Target, a DUF2441 domain-containing protein: MEQYTTYRVKGKEIGLTFLFKYTLNGDLNGFEVAEGVLEDKQMSWLFSPRFPATESLIKANWINNTDICSKFDISIKPADISFNAMWTIFEYKVGKLEAEKEYKKMKEAEIIECMIAIPGYLKHIRENSIAQIHLCRYISKKRYQDELPTSPKGKNENPLLRNLAYKKTEK

Starting minibinder: MPSRKVRELKRRLREILAVLVVLFRLYIKYLRKGDERKAKFIAGLIDKYYSIYKRTRRELRREIRKDERRRRRRR

Here is the predicted structure of the unmutated complex.
Amino acid sequence: MEQYTTYRVKGKEIGLTFLFKYTLNGDLNGFEVAEGVLEDKQMSWLFSPRFPATESLIKANWINNTDICSKFDISIKPADISFNAMWTIFEYKVGKLEAEKEYKKMKEAEIIECMIAIPGYLKHIRENSIAQIHLCRYISKKRYQDELPTSPKGKNENPLLRNLAYKKTEK
Amino acid sequence: MPSRKVRELKRRLREILAVLVVLFRLYIKYLRKGDERKAKFIAGLIDKYYSIYKRTRRELRREIRKDERRRRRRR
Repeated sequence: MEQYTTYRVKGKEIGLTFLFKYTLNGDLNGFEVAEGVLEDKQMSWLFSPRFPATESLIKANWINNTDICSKFDISIKPADISFNAMWTIFEYKVGKLEAEKEYKKMKEAEIIECMIAIPGYLKHIRENSIAQIHLCRYISKKRYQDELPTSPKGKNENPLLRNLAYKKTEK
Repeated sequence: MPSRKVRELKRRLREILAVLVVLFRLYIKYLRKGDERKAKFIAGLIDKYYSIYKRTRRELRREIRKDERRRRRRR
């Protein structure tokens, strides 16, 4: 189940299409050249301060940028924040009717907050052998607002960064 | 329908670009912190992966031309 807002940047005349995928909290989760191959000039243009490393940057610097929009059509596929999306990422599929009743009471901002929190909650309970509560209670008790202890970040979480870690002297 | 080798090379290009995105974000992070040593180290990695990207891109073009020649002969 994909929880990404996808920006599709398609060249009007150039045979290039970029996909920028952002998580619900605006972090870049994925970048792909869906059509075409970047030439050196386009690589230099893209890997520059204009690179949209966050959703706020693509909104601020690309969506209404006259130069970019003269050459590209930008379309947006919003993240799926439906009850079915939330039900799926929660994984513990008990009490669906009650969970859906609680979901329907939520404002959009609360739905987003909840969906952002679920992966961290699932990680926390798995790491600490805690029983998972039902989604209806997760919502009704606002457990998505709990300040959960976190493991130290950056330790081999991204396989692409592991080669960089052997060169660090920070410890 | 592209050949298996063309599909593999496109996959490699996607993977290299994913690495370059990560490295570029780290480079900007260290520049903002004023950590010139780490920024220079990351820039070196960017150069290496961009070289791999260019080599892989050239190989992909050769394989695409091979696929096109095979299609024309079958006509």

Nothing here was measured, and every structure and effect on binding is a computed prediction.

## Variant 1: R57D

When R57D was introduced into the starting design, predicted binding declined sharply. Arg57, on the binder's second helix, had lain against the target's Val37 and Glu39, donated a hydrogen bond to the backbone of Leu38 and formed a salt bridge with Asp40. With aspartate there, the binder could not be placed reliably. A short, negative side chain probably could not reach that backbone and would be repelled by the acidic residues beside it.

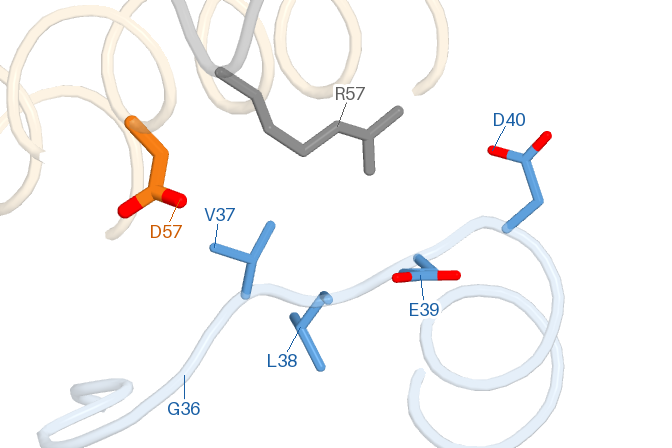
R57D beside target residues Gly36 to Asp40, with the old side chain in gray, the new one in orange and the target's residues in blue. In every panel, a dashed line is a polar contact in that particular model; some don't hold up in repeat predictions, and the text doesn't count them.

## Variant 2: R57Y

With R57Y, the variant was predicted to bind far less well than the starting design, and again no dependable pose emerged. Tyrosine is large and uncharged, so avoiding repulsion was apparently not enough. Its stiff ring was presumably a poor replacement for a flexible, positive side chain that could engage the target's Leu38 backbone and Asp40 together.

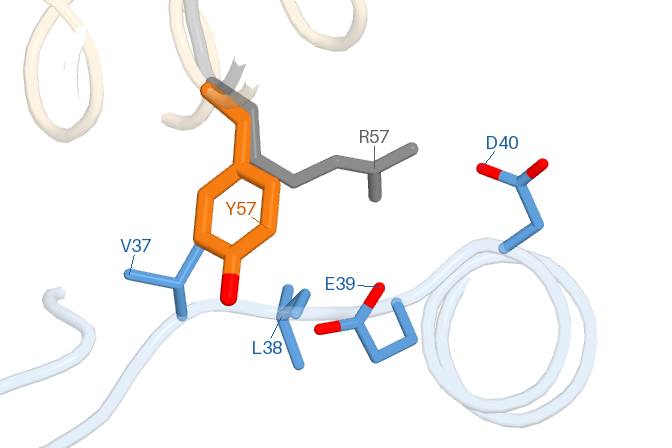
R57Y near target Val37, Leu38, Glu39 and Asp40, with the variant laid onto the earlier design's pose.

## Variant 3: R14F+K54N

R14F+K54N appeared to impair predicted binding severely. Arg14, on the binder's first helix, had rested against the target's Glu32, while Lys54, on the second, had only grazed Asp40. The variant had no trustworthy pose. Each substitution removed a positive charge near an acidic target residue, so either or both could have been responsible. The starting design remained the running best.

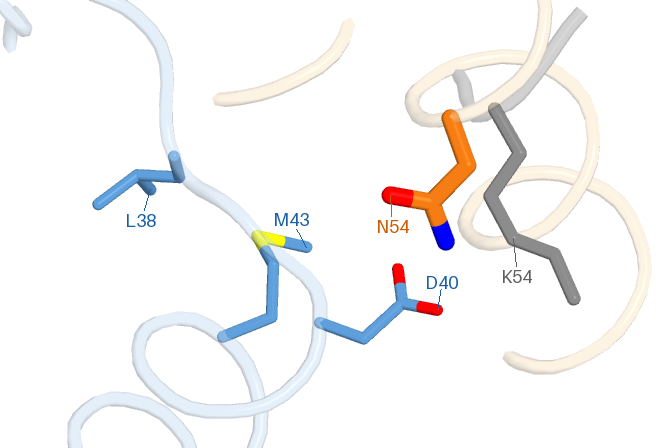
K54N near target Leu38, Asp40 and Met43, with the variant laid onto the earlier design's pose.

## Variant 4: V21A

When V21A was introduced, predicted binding improved. Val21, on the binder's first helix, had pressed against the target's Phe31, Phe47 and Phe51. Alanine kept only the contact with Phe31, and the binder's Tyr50 also lost its hydrogen bond to target Asp40.

The lost contacts did not account for the gain. Possibly the branched valine had crowded this aromatic cluster, and alanine also suits a helix better. V21A was carried forward into the running best.

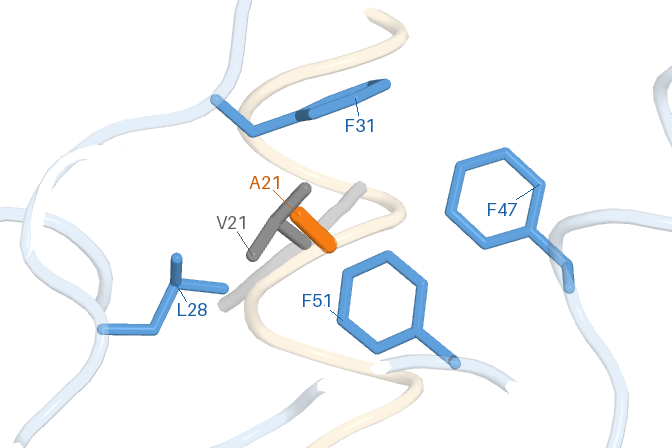
V21A among target Leu28, Phe31, Phe47 and Phe51.

## Variant 5: R57Y

Had R57Y been adopted on this new background, the running best would have been by far the better predicted binder. Arg57 had still been making its contacts along the target's Val37 to Asp40, and tyrosine once more left the pose unresolved. The change at binder position 21 had evidently not made this substitution tolerable.

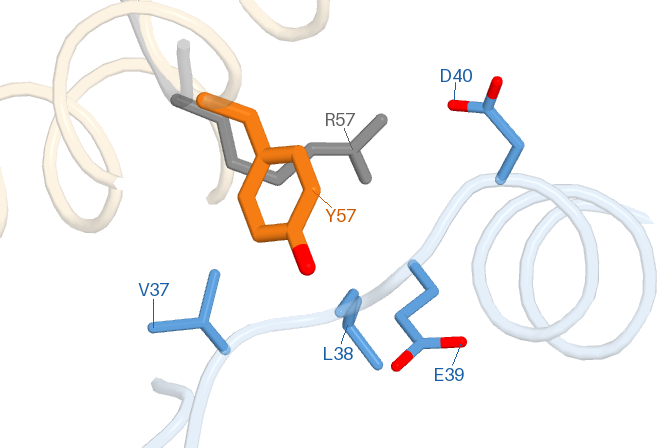
R57Y alongside target Val37, Leu38, Glu39 and Asp40.

## Variant 6: L26M

L26M appeared to have essentially no effect on predicted binding. Neither leucine nor methionine at this position on the binder's first helix touched the target consistently. Exchanging similar hydrophobic side chains outside the contact surface would be expected to matter little, and Leu26 stayed.

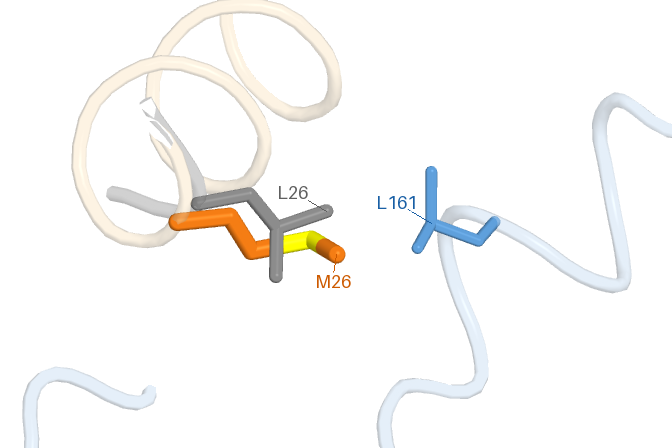
L26M with target Leu161.

## Variant 7: E15Q+F24L

When E15Q+F24L was introduced into the running best, predicted binding fell steeply and no reliable pose remained. On the binder's first helix, Glu15 had made no lasting contact, whereas Phe24 had nestled against the target's Phe47, Ser48 and Phe51. F24L was therefore the likelier cause, since leucine lacks a broad, flat face to set against aromatic neighbors, although it was not tested alone.

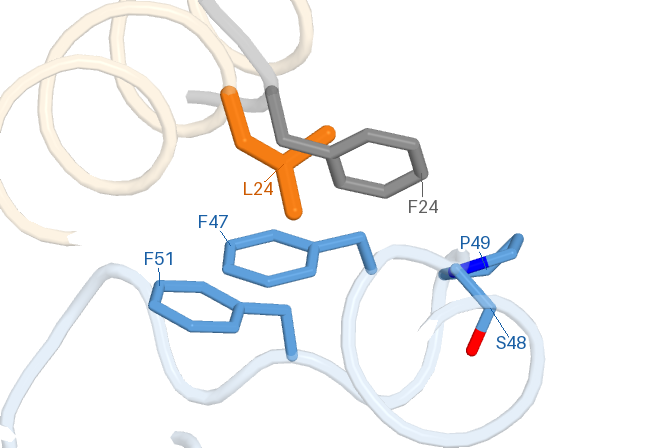
F24L beside target Phe47, Ser48, Pro49 and Phe51.

## Variant 8: Y49F

With Y49F, the variant was predicted to roughly match the running best. Tyr49, on the binder's second helix, had no persistent partner on the target. Without the hydroxyl, the ring lay against target Leu164, and elsewhere the binder's Arg14 gained a salt bridge with Glu32. These chemically reasonable additions brought no clear benefit, so Tyr49 was retained.

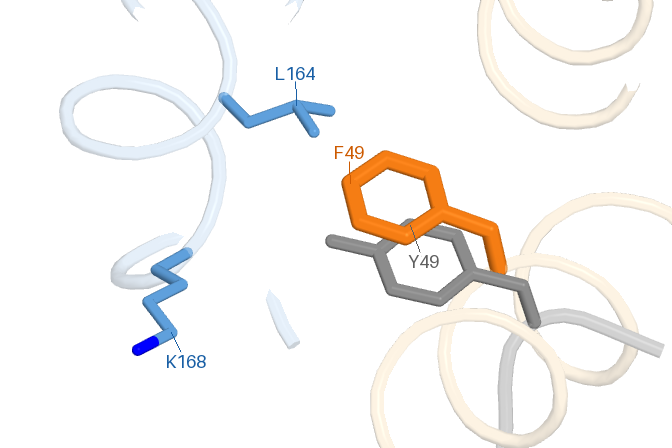
Y49F near target Leu164 and Lys168.

## Variant 9: R57Q

R57Q appeared to impair predicted binding. Glutamine preserved the hydrogen bond to the target's Leu38 backbone but lost the salt bridge with Asp40 and the contacts with Val37 and Glu39. A new contact between binder Arg25 and target Leu28 did not compensate.

The decline was milder than with aspartate or tyrosine. This suggested that the backbone hydrogen bond supplied part of arginine's value, and that its charge and length supplied more.

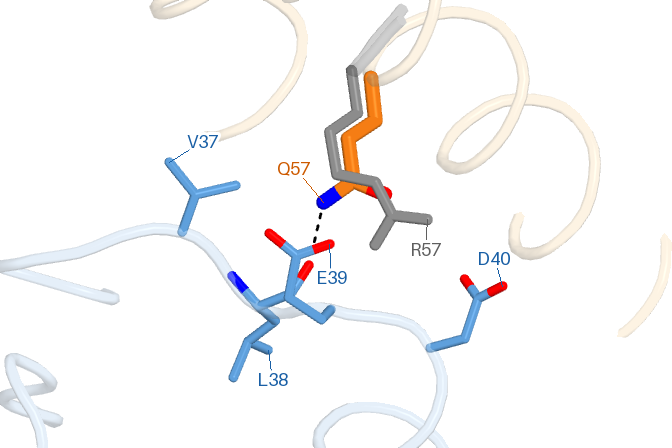
R57Q next to target Val37, Leu38, Glu39 and Asp40.

## Variant 10: A18S

When A18S was introduced, predicted binding held steady. Ala18, on the binder's first helix, had only brushed the target's Phe31, and serine did the same. The added hydroxyl found no hydrogen-bond partner on the target, and the substitution was not kept.

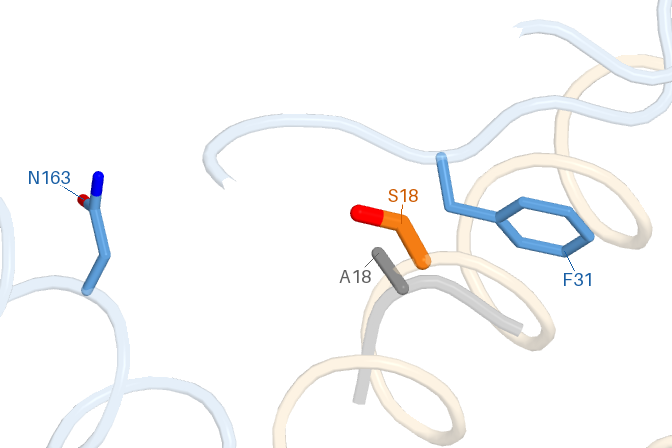
A18S near target Phe31 and Asn163.

## Variant 11: L17A+A21I

Had L17A+A21I gone ahead, the running best would have been much the better predicted binder. Leu17, on the binder's first helix, had sat among the target's Phe31, Val33, Leu38, Met43 and Phe47, and Ala21, a turn away, had touched Phe31. The variant could not be positioned with any certainty. Because one side chain shrank while its neighbor grew, this result alone could not show which change did the damage.

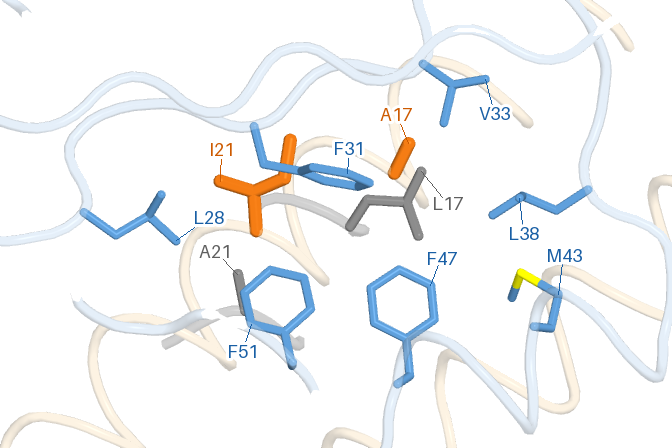
L17A+A21I amid target Leu28, Phe31, Val33, Leu38, Met43, Phe47 and Phe51.

## Variant 12: A21V+Y49M

A21V+Y49M appeared to weaken predicted binding. The binder's restored Val21 regained the target's Phe47 and Phe51, while Met49, like the tyrosine before it, made no regular contact. The binder shifted: Tyr50 recovered its hydrogen bond to target Asp40 and Arg25 met Leu28, but Leu17 came away from Phe47. The decline agreed with the earlier preference for alanine at position 21, though Y49M may have contributed.

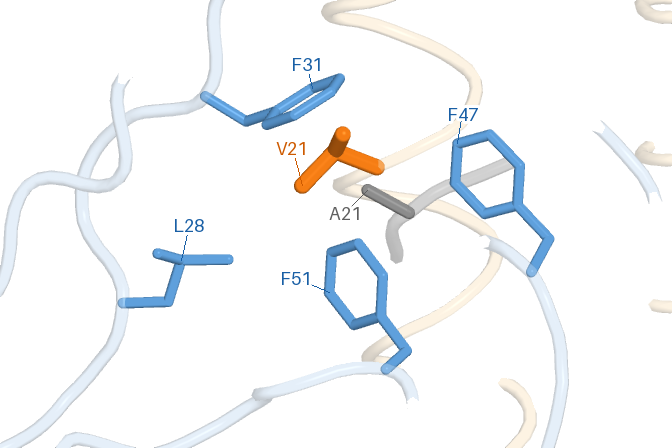
A21V among target Leu28, Phe31, Phe47 and Phe51.

## Variant 13: F24W

When F24W was introduced, predicted binding was about unchanged. Tryptophan lay against the same target residues as phenylalanine, namely Phe47, Ser48 and Phe51, and the binder's Arg25 picked up a contact with Leu28. The site seemed to accept a larger aromatic ring without rewarding it, so Phe24 stayed.

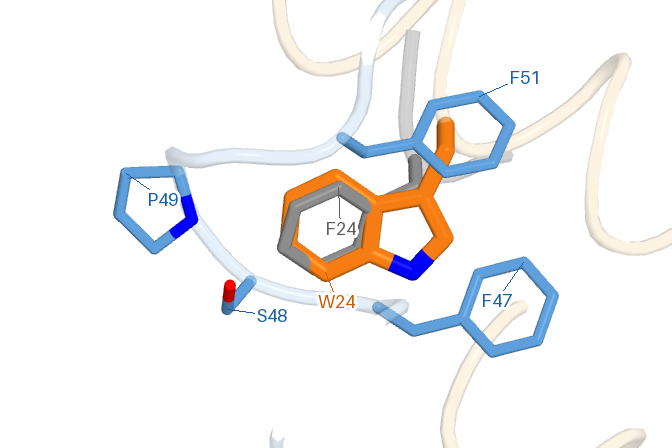
F24W beside target Phe47, Ser48, Pro49 and Phe51.

## Variant 14: L17A

With L17A alone, the variant was predicted to outperform the running best by a wide margin. Where leucine had reached into the target's hydrophobic patch, alanine only skimmed Phe31, Val33 and Phe47 and no longer met Leu38 or Met43. The contacts did not explain the gain, but a smaller side chain may have let the helix settle more comfortably against the target.

The result also pointed to A21I as the harmful substitution in variant 11, at least alongside Ala17. L17A joined V21A in the running best.

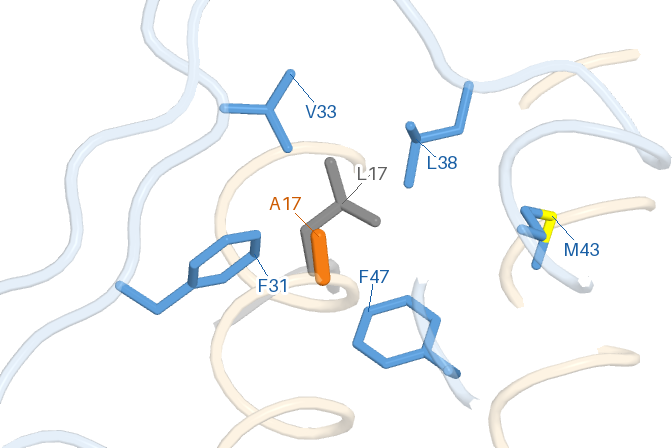
L17A facing target Phe31, Val33, Leu38, Met43 and Phe47.

## Variant 15: E15A+R61H

E15A+R61H appeared to leave predicted binding much as it was. In the running best, the binder's Glu15 now formed a salt bridge with target Lys167, and Arg61, on the second helix, formed one with Glu39. Alanine lost contact, and histidine only grazed Glu39. These bridges probably contributed little, as is common for charge pairs exposed to water. Neither substitution was kept.

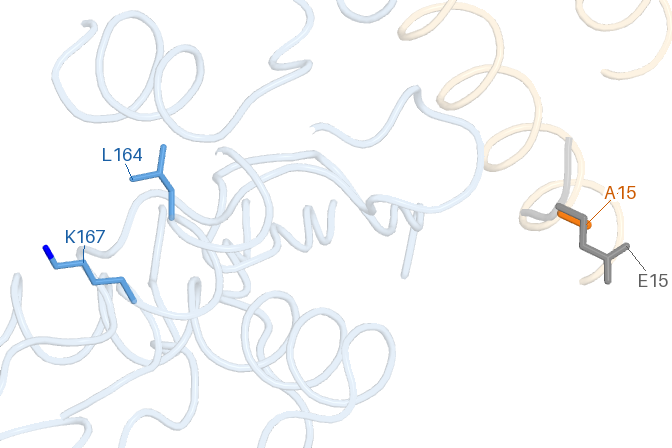
E15A near target Leu164 and Lys167.

## Variant 16: F24N+R57W

When F24N+R57W was introduced, predicted binding dropped sharply. The binder's Asn24 still touched target Phe51 but lost Phe47 and Ser48. Trp57 leaned on Glu39 and Asp40 without arginine's salt bridge, its hydrogen bond to Leu38 or its contact with Val37, and the binder's Arg61 lost its bridge to Glu39.

New contacts from binder Val22, Leu26 and Leu60 to target Asn158, Leu161 and Val37, respectively, did not make up the difference. Both substitutions plausibly hurt, but their shares could not be separated.

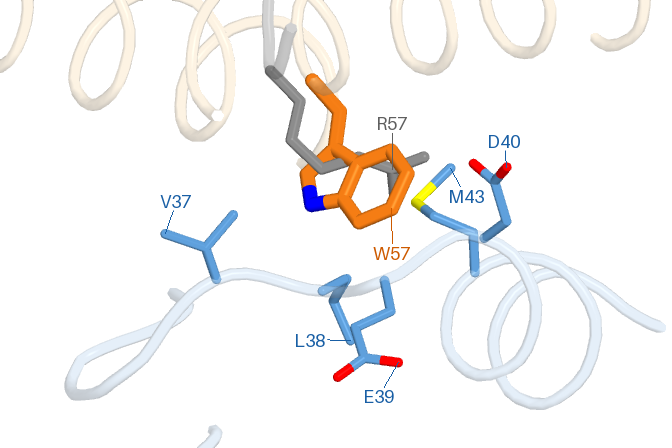
R57W alongside target Val37, Leu38, Glu39, Asp40 and Met43.

## Variant 17: V22K+Y50K

With V22K+Y50K, the variant was predicted to outperform the running best. On the binder's first helix, Val22 had touched target Leu160, whereas Lys22 had no consistent partner. On the second, Lys50 kept tyrosine's contacts with target Met43 and Phe47 and added a hydrogen bond to the Phe47 backbone. Lysine can do both because its hydrocarbon stem ends in a hydrogen-bond donor.

The pose moved, bringing binder Lys10, Ala17 and Phe24 against target Val37, Phe47 and Tyr166, respectively. Binder Arg57 left Val37, and Arg61 lost its bridge to Glu39. The new hydrogen bond was a plausible source of the gain, but neither substitution was tested alone. Both were carried forward.

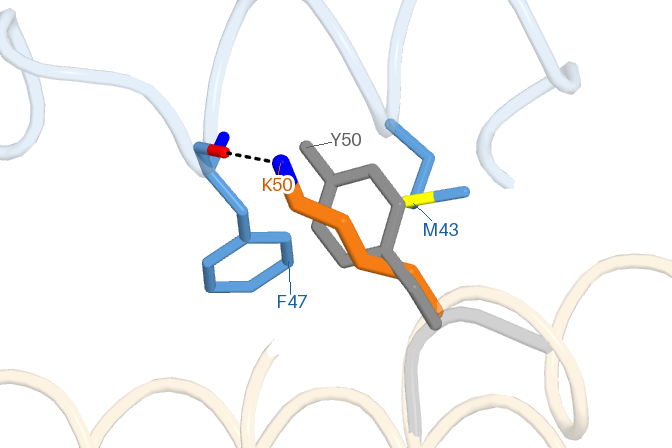
Y50K beside target Met43 and Phe47, with the old binder laid onto the new pose.

## Variant 18: K50F

K50F appeared to impair predicted binding. Phenylalanine maintained the contacts with target Met43 and Phe47 but could not hydrogen-bond to the Phe47 backbone. Binder Lys10 and Ala17 lost their contacts with Val37 and Phe47, and binder Tyr27 lost a hydrogen bond to the target's Lys167 backbone.

In exchange, binder Arg25 met target Leu28, Arg57 returned to Val37 and Arg61 again bridged to Glu39. Since Lys22 was unchanged, the comparison favored lysine over a purely hydrophobic ring at position 50, perhaps because its hydrogen bond helped set the pose. Lys50 stayed.

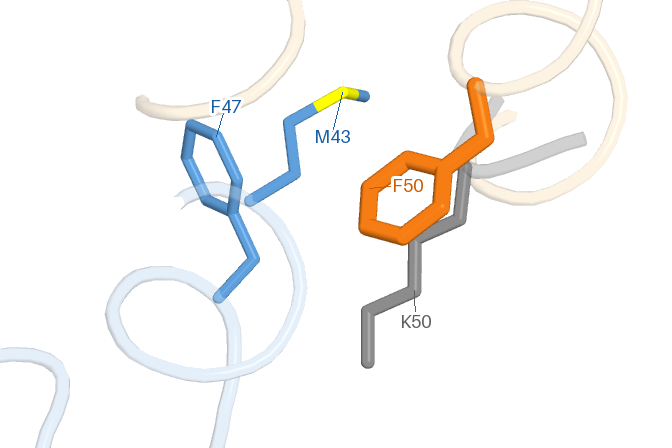
K50F beside target Met43 and Phe47.

## The resulting design and its lessons

The best design overall was variant 17, which carried L17A+V21A+V22K+Y50K. It had a confidently modelled interface and was predicted to bind far better than the starting design.

Final minibinder: MPSRKVRELKRRLREIAAVLAKLFRLYIKYLRKGDERKAKFIAGLIDKYKSIYKRTRRELRREIRKDERRRRRRR

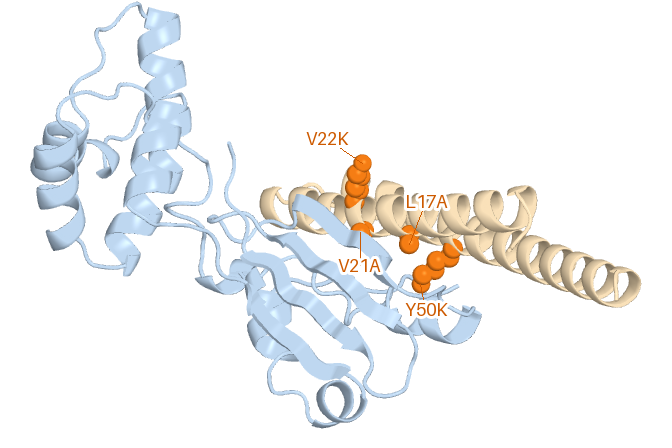
The whole final complex, with the target in pale blue, the binder in pale orange and the side chains that differ from the start as orange spheres.

Against the target's hydrophobic patch around Phe31, Phe47 and Phe51, the predictions favored alanine at binder positions 17 and 21 and an aromatic ring at 24, where phenylalanine and tryptophan did about equally well. Leu20 also lay against Phe47. Farther along, binder Tyr27, Ile28, Leu31 and Ile46 met the target's Leu164 to Lys167 loop, while Arg25 bonded to the Leu28 backbone and Arg32 paired with Asp27, though none of these positions was varied.

On the second helix, the predictions favored long, positive side chains that can donate hydrogen bonds: lysine at 50, reaching the target's Phe47 backbone, and arginine at 57, beside Glu39 and Asp40. Arg57 no longer showed its earlier hydrogen bond or salt bridge in the final pose and was not retested there. Between them, binder Tyr53 bonded to the target's Leu38 backbone, and Lys54 lay against Asp40 and Met43.

Binder positions 15, 18, 26, 49 and 61 tolerated some change without predicted benefit. The predictions argued against larger or branched side chains at 17 and 21, acidic or neutral replacements for Arg57, phenylalanine at 50 and, less certainly, non-aromatic residues at 24. Above all, they favored small side chains where the first helix crossed the target's hydrophobic patch, even at the cost of contacts.